Scientist: The target is N-acetylglucosamine-6-phosphate isomerase: MTPRTICLHGPESTGKSTLAPRLAAHLGGEVAEEYGREYAEARGIDFTMQDLVEIARTHDAGVQTMLAAGLTPLILDTDPLMTAVWADMLFGRRDPWFDAWNDTADLYLLFDIDLPWVADGTRMFGEPAQRQRFFDLSKAELERRGVRWALVSGEDEARWQSVLRAVEAAS

The starting minibinder is: QRPITPEDARELLYLGQRYARAQYRARGDSPSGLTEEEVREGLERVRRFLRKNDYPPVREALRRYREFLEELLR

Colleague: Every structure and change in binding we discuss is predicted rather than measured.

Scientist: In a binder loop, Asp29 makes a backbone hydrogen bond to target Gln50. Does Asp29→Arg cost us any binding?

Colleague: Yes, predicted binding falls sharply. The binder sits differently, with arginine only grazing target Gly44, Ile45 and Asp46. Aspartate may help shape the loop for that bond.

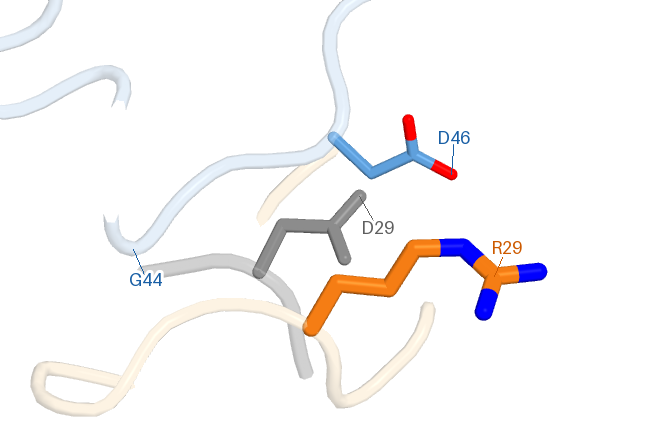
Asp29→Arg, with the old side chain gray, the new one orange, and target Gly44 and Asp46 blue. The close-ups each come from a single predicted structure, whose polar contacts are dashed; the discussion ignores those that don't recur across predictions.

Scientist: Ala20, in the binder's first helix, lightly touches target Thr58 and Ala61. Does Ala20→Gly improve recognition?

Colleague: No, predicted recognition is much worse. The pose changes, and glycine just brushes target Tyr35. Alanine's methyl group probably steadies the helix while fitting a tight space.

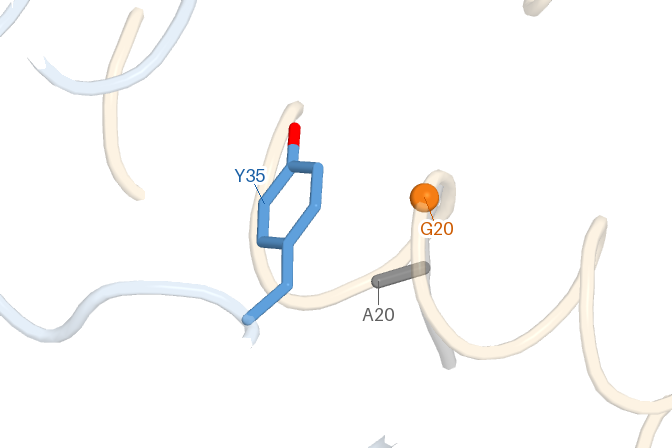
Ala20→Gly with target Tyr35.

Scientist: Could you help me understand how Ala20→Met, at that same spot, affects recognition?

Colleague: It suffers badly in the prediction. Methionine lies against target Tyr35, Glu54 and Ile55, but in a different pose, suggesting the original has no room for it.

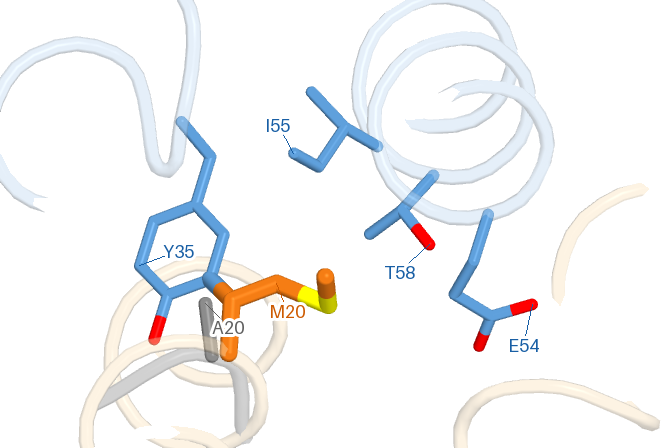
Ala20→Met with target Tyr35, Glu54, Ile55 and Thr58.

Scientist: A turn earlier, binder Gly16 skims target Ala61, Gly62 and Thr65. Is Gly16→Trp predicted to strengthen or weaken binding?

Colleague: To weaken it greatly. The binder repositions, with tryptophan against target Thr58. Having no side chain here likely lets the helix approach the target closely.

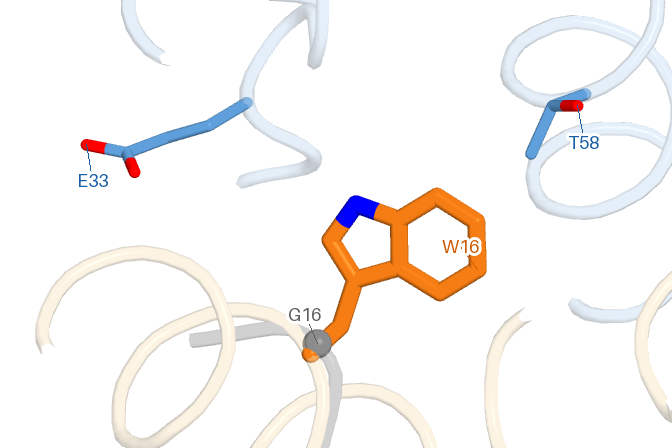
Gly16→Trp with target Glu33 and Thr58.

Scientist: Leu13, on the same binder helix, nestles against target Ala32, Gly62 and Met66. Should Leu13→Ala count as a gain-of-binding mutation?

Colleague: No, it loses much of its predicted binding, and no reliable pose emerges. Alanine is probably too short to fill that space.

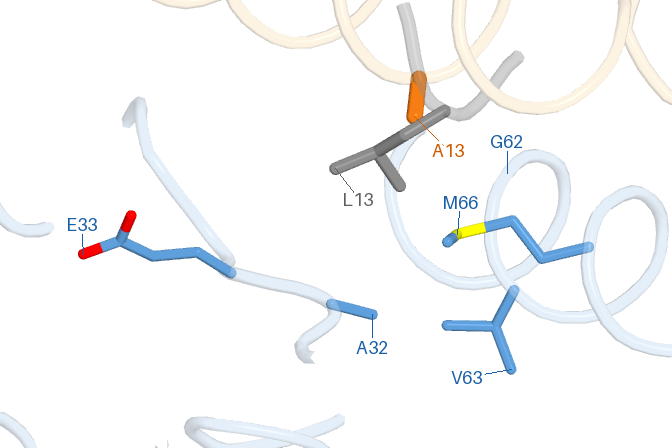
Leu13→Ala with target Ala32, Gly62 and Met66.

Scientist: Nearby, binder Gln17 rests on target Tyr35 and Thr58. Does Gln17→Met weaken the interaction?

Colleague: Yes, the modelled interaction is far weaker, and the binder's placement is uncertain. Glutamine's polar tip may suit those hydroxyl-bearing neighbours, though no specific hydrogen bond explains the loss.

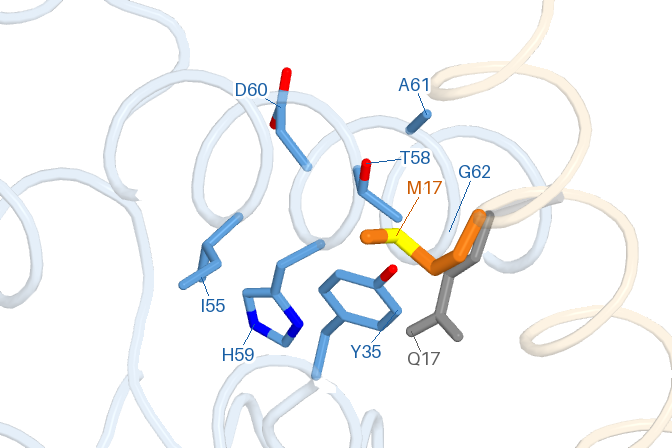
Gln17→Met overlaid on the earlier pose, with target Tyr35 and Thr58.

Scientist: Back at the loop's backbone bond to target Gln50, does Asp29→Thr cost us anything?

Colleague: Yes, a large loss of binding is predicted. Threonine finds no lasting contact with the target. As with arginine, the loop may miss aspartate's shape or charge.

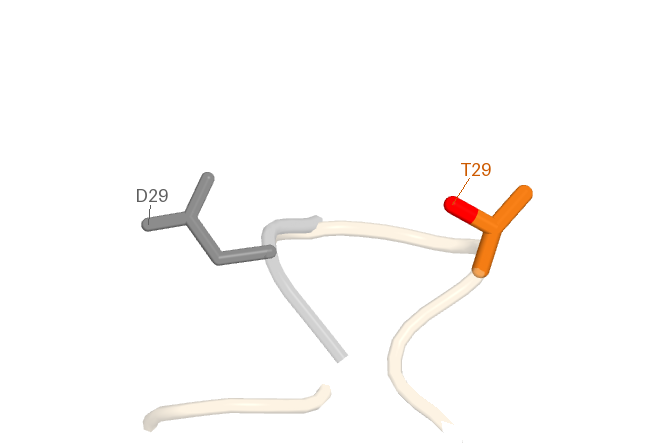
Asp29→Thr, with no target residue near enough to show.

Scientist: Next door, binder Ser30 hydrogen-bonds to target Glu54. Does Ser30→Gln confer better recognition?

Colleague: No, computed recognition worsens greatly, with no dependable pose. Glutamine can also donate hydrogen bonds, but may be too long for this one.

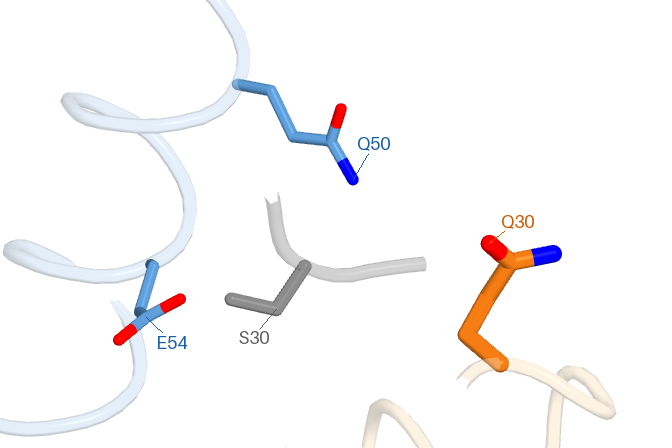
Ser30→Gln overlaid on the earlier pose, with target Gln50 and Glu54.

Scientist: I wonder what Leu13→Gln does to recognition, given leucine's fit against target Ala32, Gly62 and Met66.

Colleague: Predicted recognition improves, and this becomes the working design. Glutamine keeps those contacts and adds a hydrogen bond to the backbone of target Glu33, while binder Leu12 gains contact with target Leu71. It seems to fill leucine's space while satisfying a polar group at the edge.

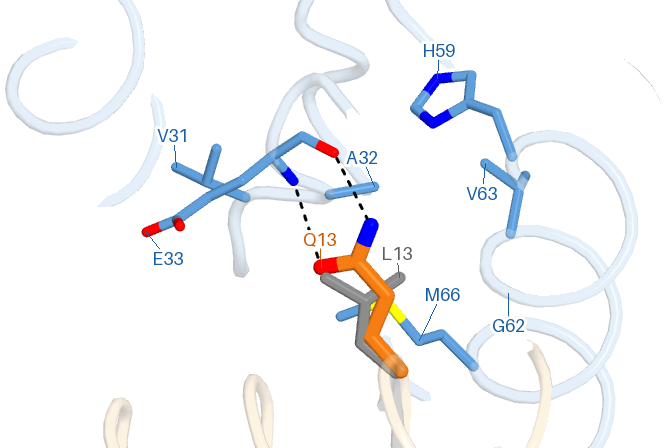
Leu13→Gln with target Ala32, Glu33, Gly62 and Met66.

Scientist: Binder Leu12 now leans on target Thr65 and Leu71. Is Leu12→Asp expected to strengthen or weaken binding?

Colleague: It is expected to weaken it severely. In an altered pose, aspartate scarcely reaches target Gly62 and Thr65. A short, charged side chain is probably a poor substitute for hydrophobic packing.

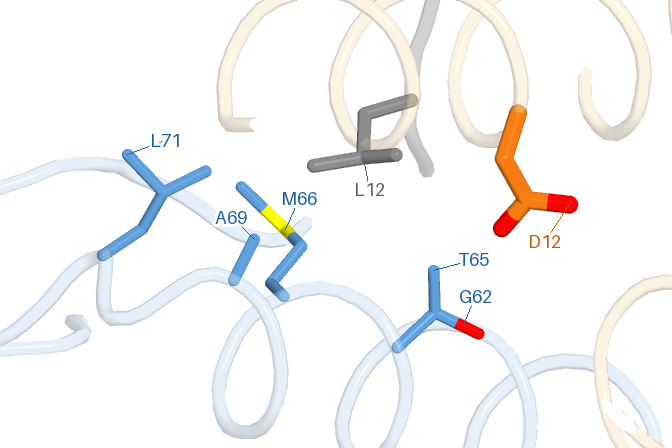
Leu12→Asp with target Gly62, Thr65 and Leu71.

Scientist: Tyr65, in the binder's third helix, has no consistent target contact. Should Tyr65→His be considered a gain-of-binding mutation?

Colleague: Yes, it gains predicted binding and joins Gln13 in the working design. Histidine sits against target Thr65 and hydrogen-bonds to it. Binder Tyr24 also gains hydrogen bonds to target Thr58, and Asp29 regains its backbone bond to target Gln50. The smaller polar ring may help the whole binder settle.

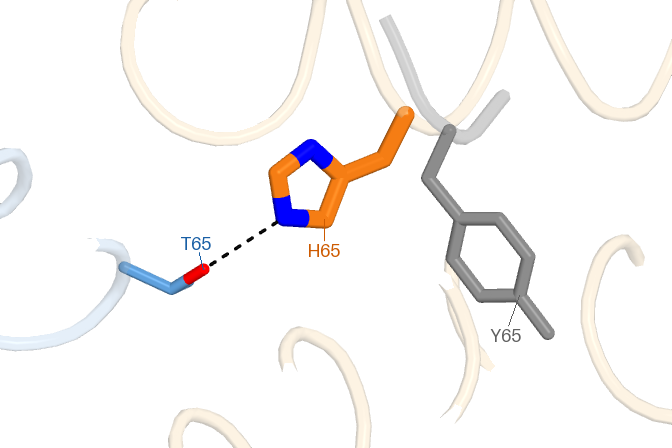
Binder Tyr65→His with target Thr65.

Scientist: Pro6, early in the binder's first helix, grazes target Glu30. Does Pro6→Asp weaken the interaction?

Colleague: No, the predicted interaction is essentially unaffected, and the working design keeps proline. Aspartate puts a like charge near target Glu30, and binder Pro31 and Ser32 lose contacts around target Gln50 and Glu54. The contacts don't explain why this is tolerated.

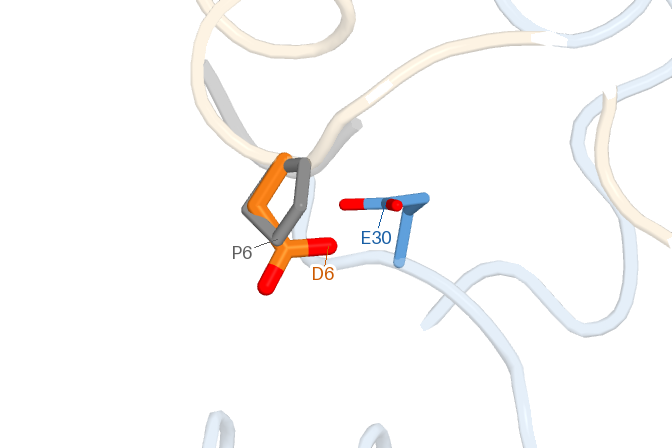
Pro6→Asp with target Glu30.

Scientist: Binder His65 touches and hydrogen-bonds to target Thr65. Does His65→Leu cost us binding in this round?

Colleague: Yes, predicted binding drops steeply. Leucine makes no stable contact, and the binder shifts. Its Arg21 leaves target Thr58 for a salt bridge with target Glu54, close to the target's like-charged Arg57, while binder Gln17 and Tyr24 lose some packing. Histidine's hydrogen bond probably helps hold the pose.

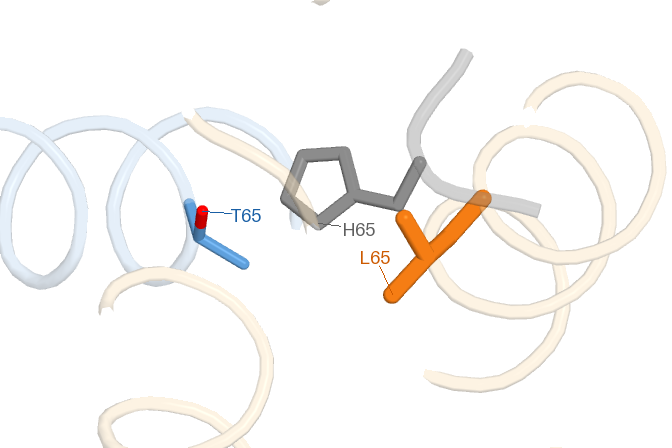
Binder His65→Leu with target Thr65.

Scientist: Binder Ala20 now brushes target Arg57, Thr58 and Ala61. Does Ala20→Phe improve recognition?

Colleague: No, modelled recognition is far poorer. The ring meets target Tyr35 in another pose. Together with glycine and methionine, this suggests the position needs a small residue that favors a helix.

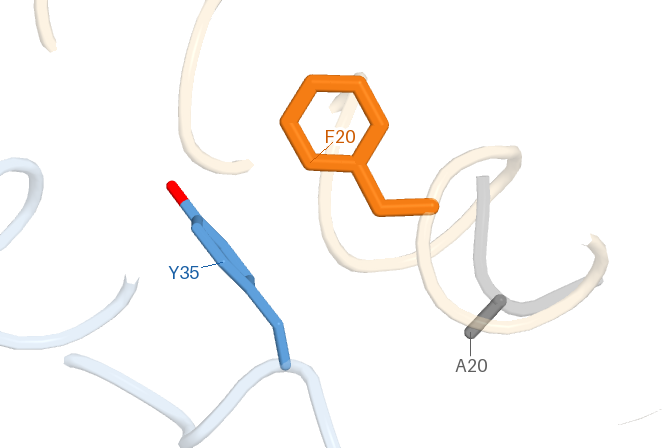
Ala20→Phe with target Tyr35.

Scientist: A turn further along, binder Tyr24 lies against target Glu54 and Arg57, hydrogen-bonding to the Glu54 backbone and to Thr58's backbone and side chain. How does Tyr24→Arg affect recognition?

Colleague: Predicted recognition suffers. Arginine forms a salt bridge with target Glu54 and still bonds to Thr58, but presses against the target's positive Arg57. Tyrosine's bonds to the target backbone disappear, as do backbone bonds from binder Asp29 and Ser32. Those losses and the repulsion likely outweigh the salt bridge.

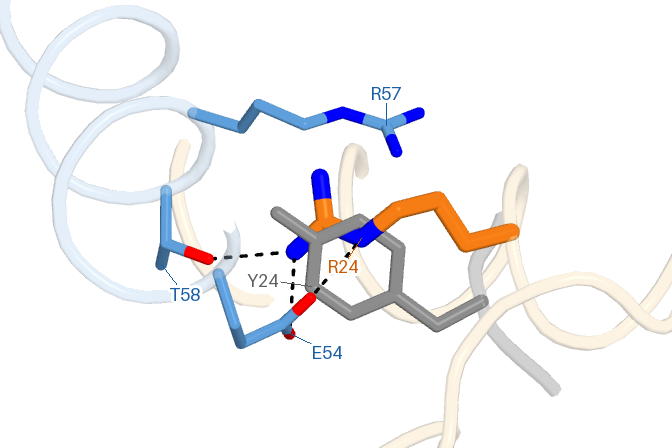
Tyr24→Arg with target Glu54, Arg57 and Thr58.

Scientist: Ile4, in the binder's opening loop, rests on target Leu71. Is Ile4→Met predicted to strengthen or weaken binding?

Colleague: Neither; predicted binding stays about level, so isoleucine remains. Methionine makes the same contact, suggesting either hydrophobic side chain serves.

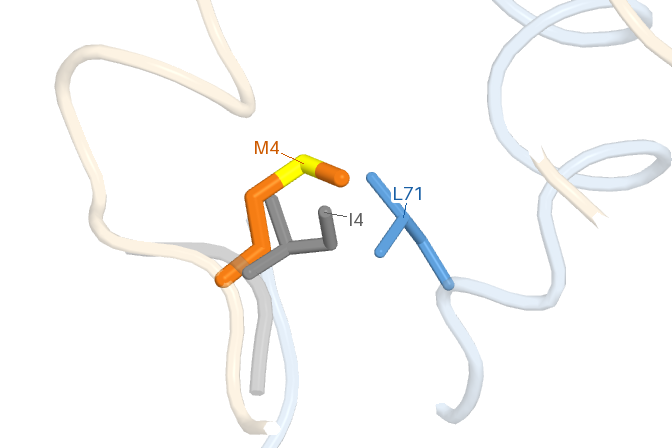
Ile4→Met with target Leu71.

Scientist: Binder Gln13 fits against target Ala32, Gly62 and Met66 and bonds to the Glu33 backbone. Is Gln13→Trp a gain-of-binding mutation?

Colleague: No, the predicted loss is large. Tryptophan touches all of those plus target His59 and Val63, but the hydrogen bond is gone and the pose changes. Its bulk probably displaces the helix.

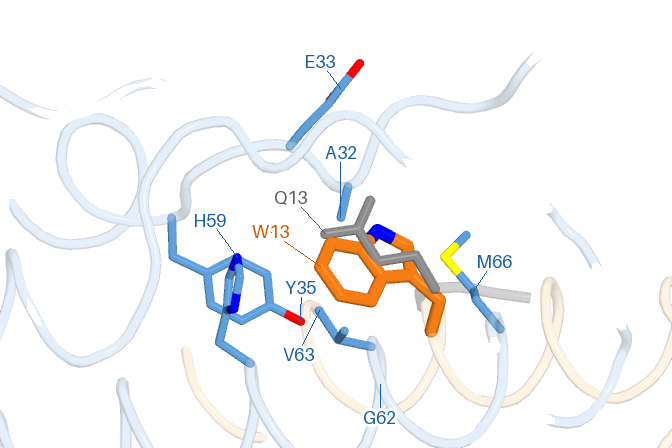
Gln13→Trp with target Ala32, Glu33, His59, Gly62, Val63 and Met66.

Scientist: Which design comes out best overall?

Colleague: The one carrying Leu13→Gln + Tyr65→His, with a confidently modelled interface and far better predicted binding than the start: QRPITPEDARELQYLGQRYARAQYRARGDSPSGLTEEEVREGLERVRRFLRKNDYPPVREALRRHREFLEELLR

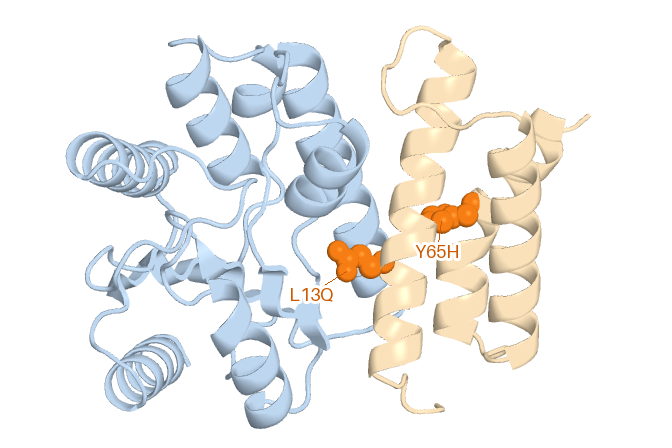
The final complex, with the target pale blue, the binder pale orange and the changed side chains as orange spheres.

Scientist: So what does this target want from a binder?

Colleague: The predictions favor a closely fitting first helix: hydrophobic Leu12 against target Leu71, medium-sized polar Gln13 reaching the target's Glu33 backbone, Gln17 against target Tyr35 and Thr58, and aromatic Tyr24 hydrogen-bonding around target Glu54 and Thr58. Between these, they favor small residues, Gly16 and Ala20. Short, polar Asp29 and Ser30 suit the binder's loop, His65 supplies a hydrogen bond to target Thr65, and binder position 4 accepts isoleucine or methionine.

On the binder, they argue against bulk at 16 or 20, glycine at 20, a tiny or very large residue at 13, aspartate at 12, arginine at 24, nonpolar replacements at 17 or 65, and disturbing the loop at 29 and 30. Extra contacts seem to help when the binder keeps its pose.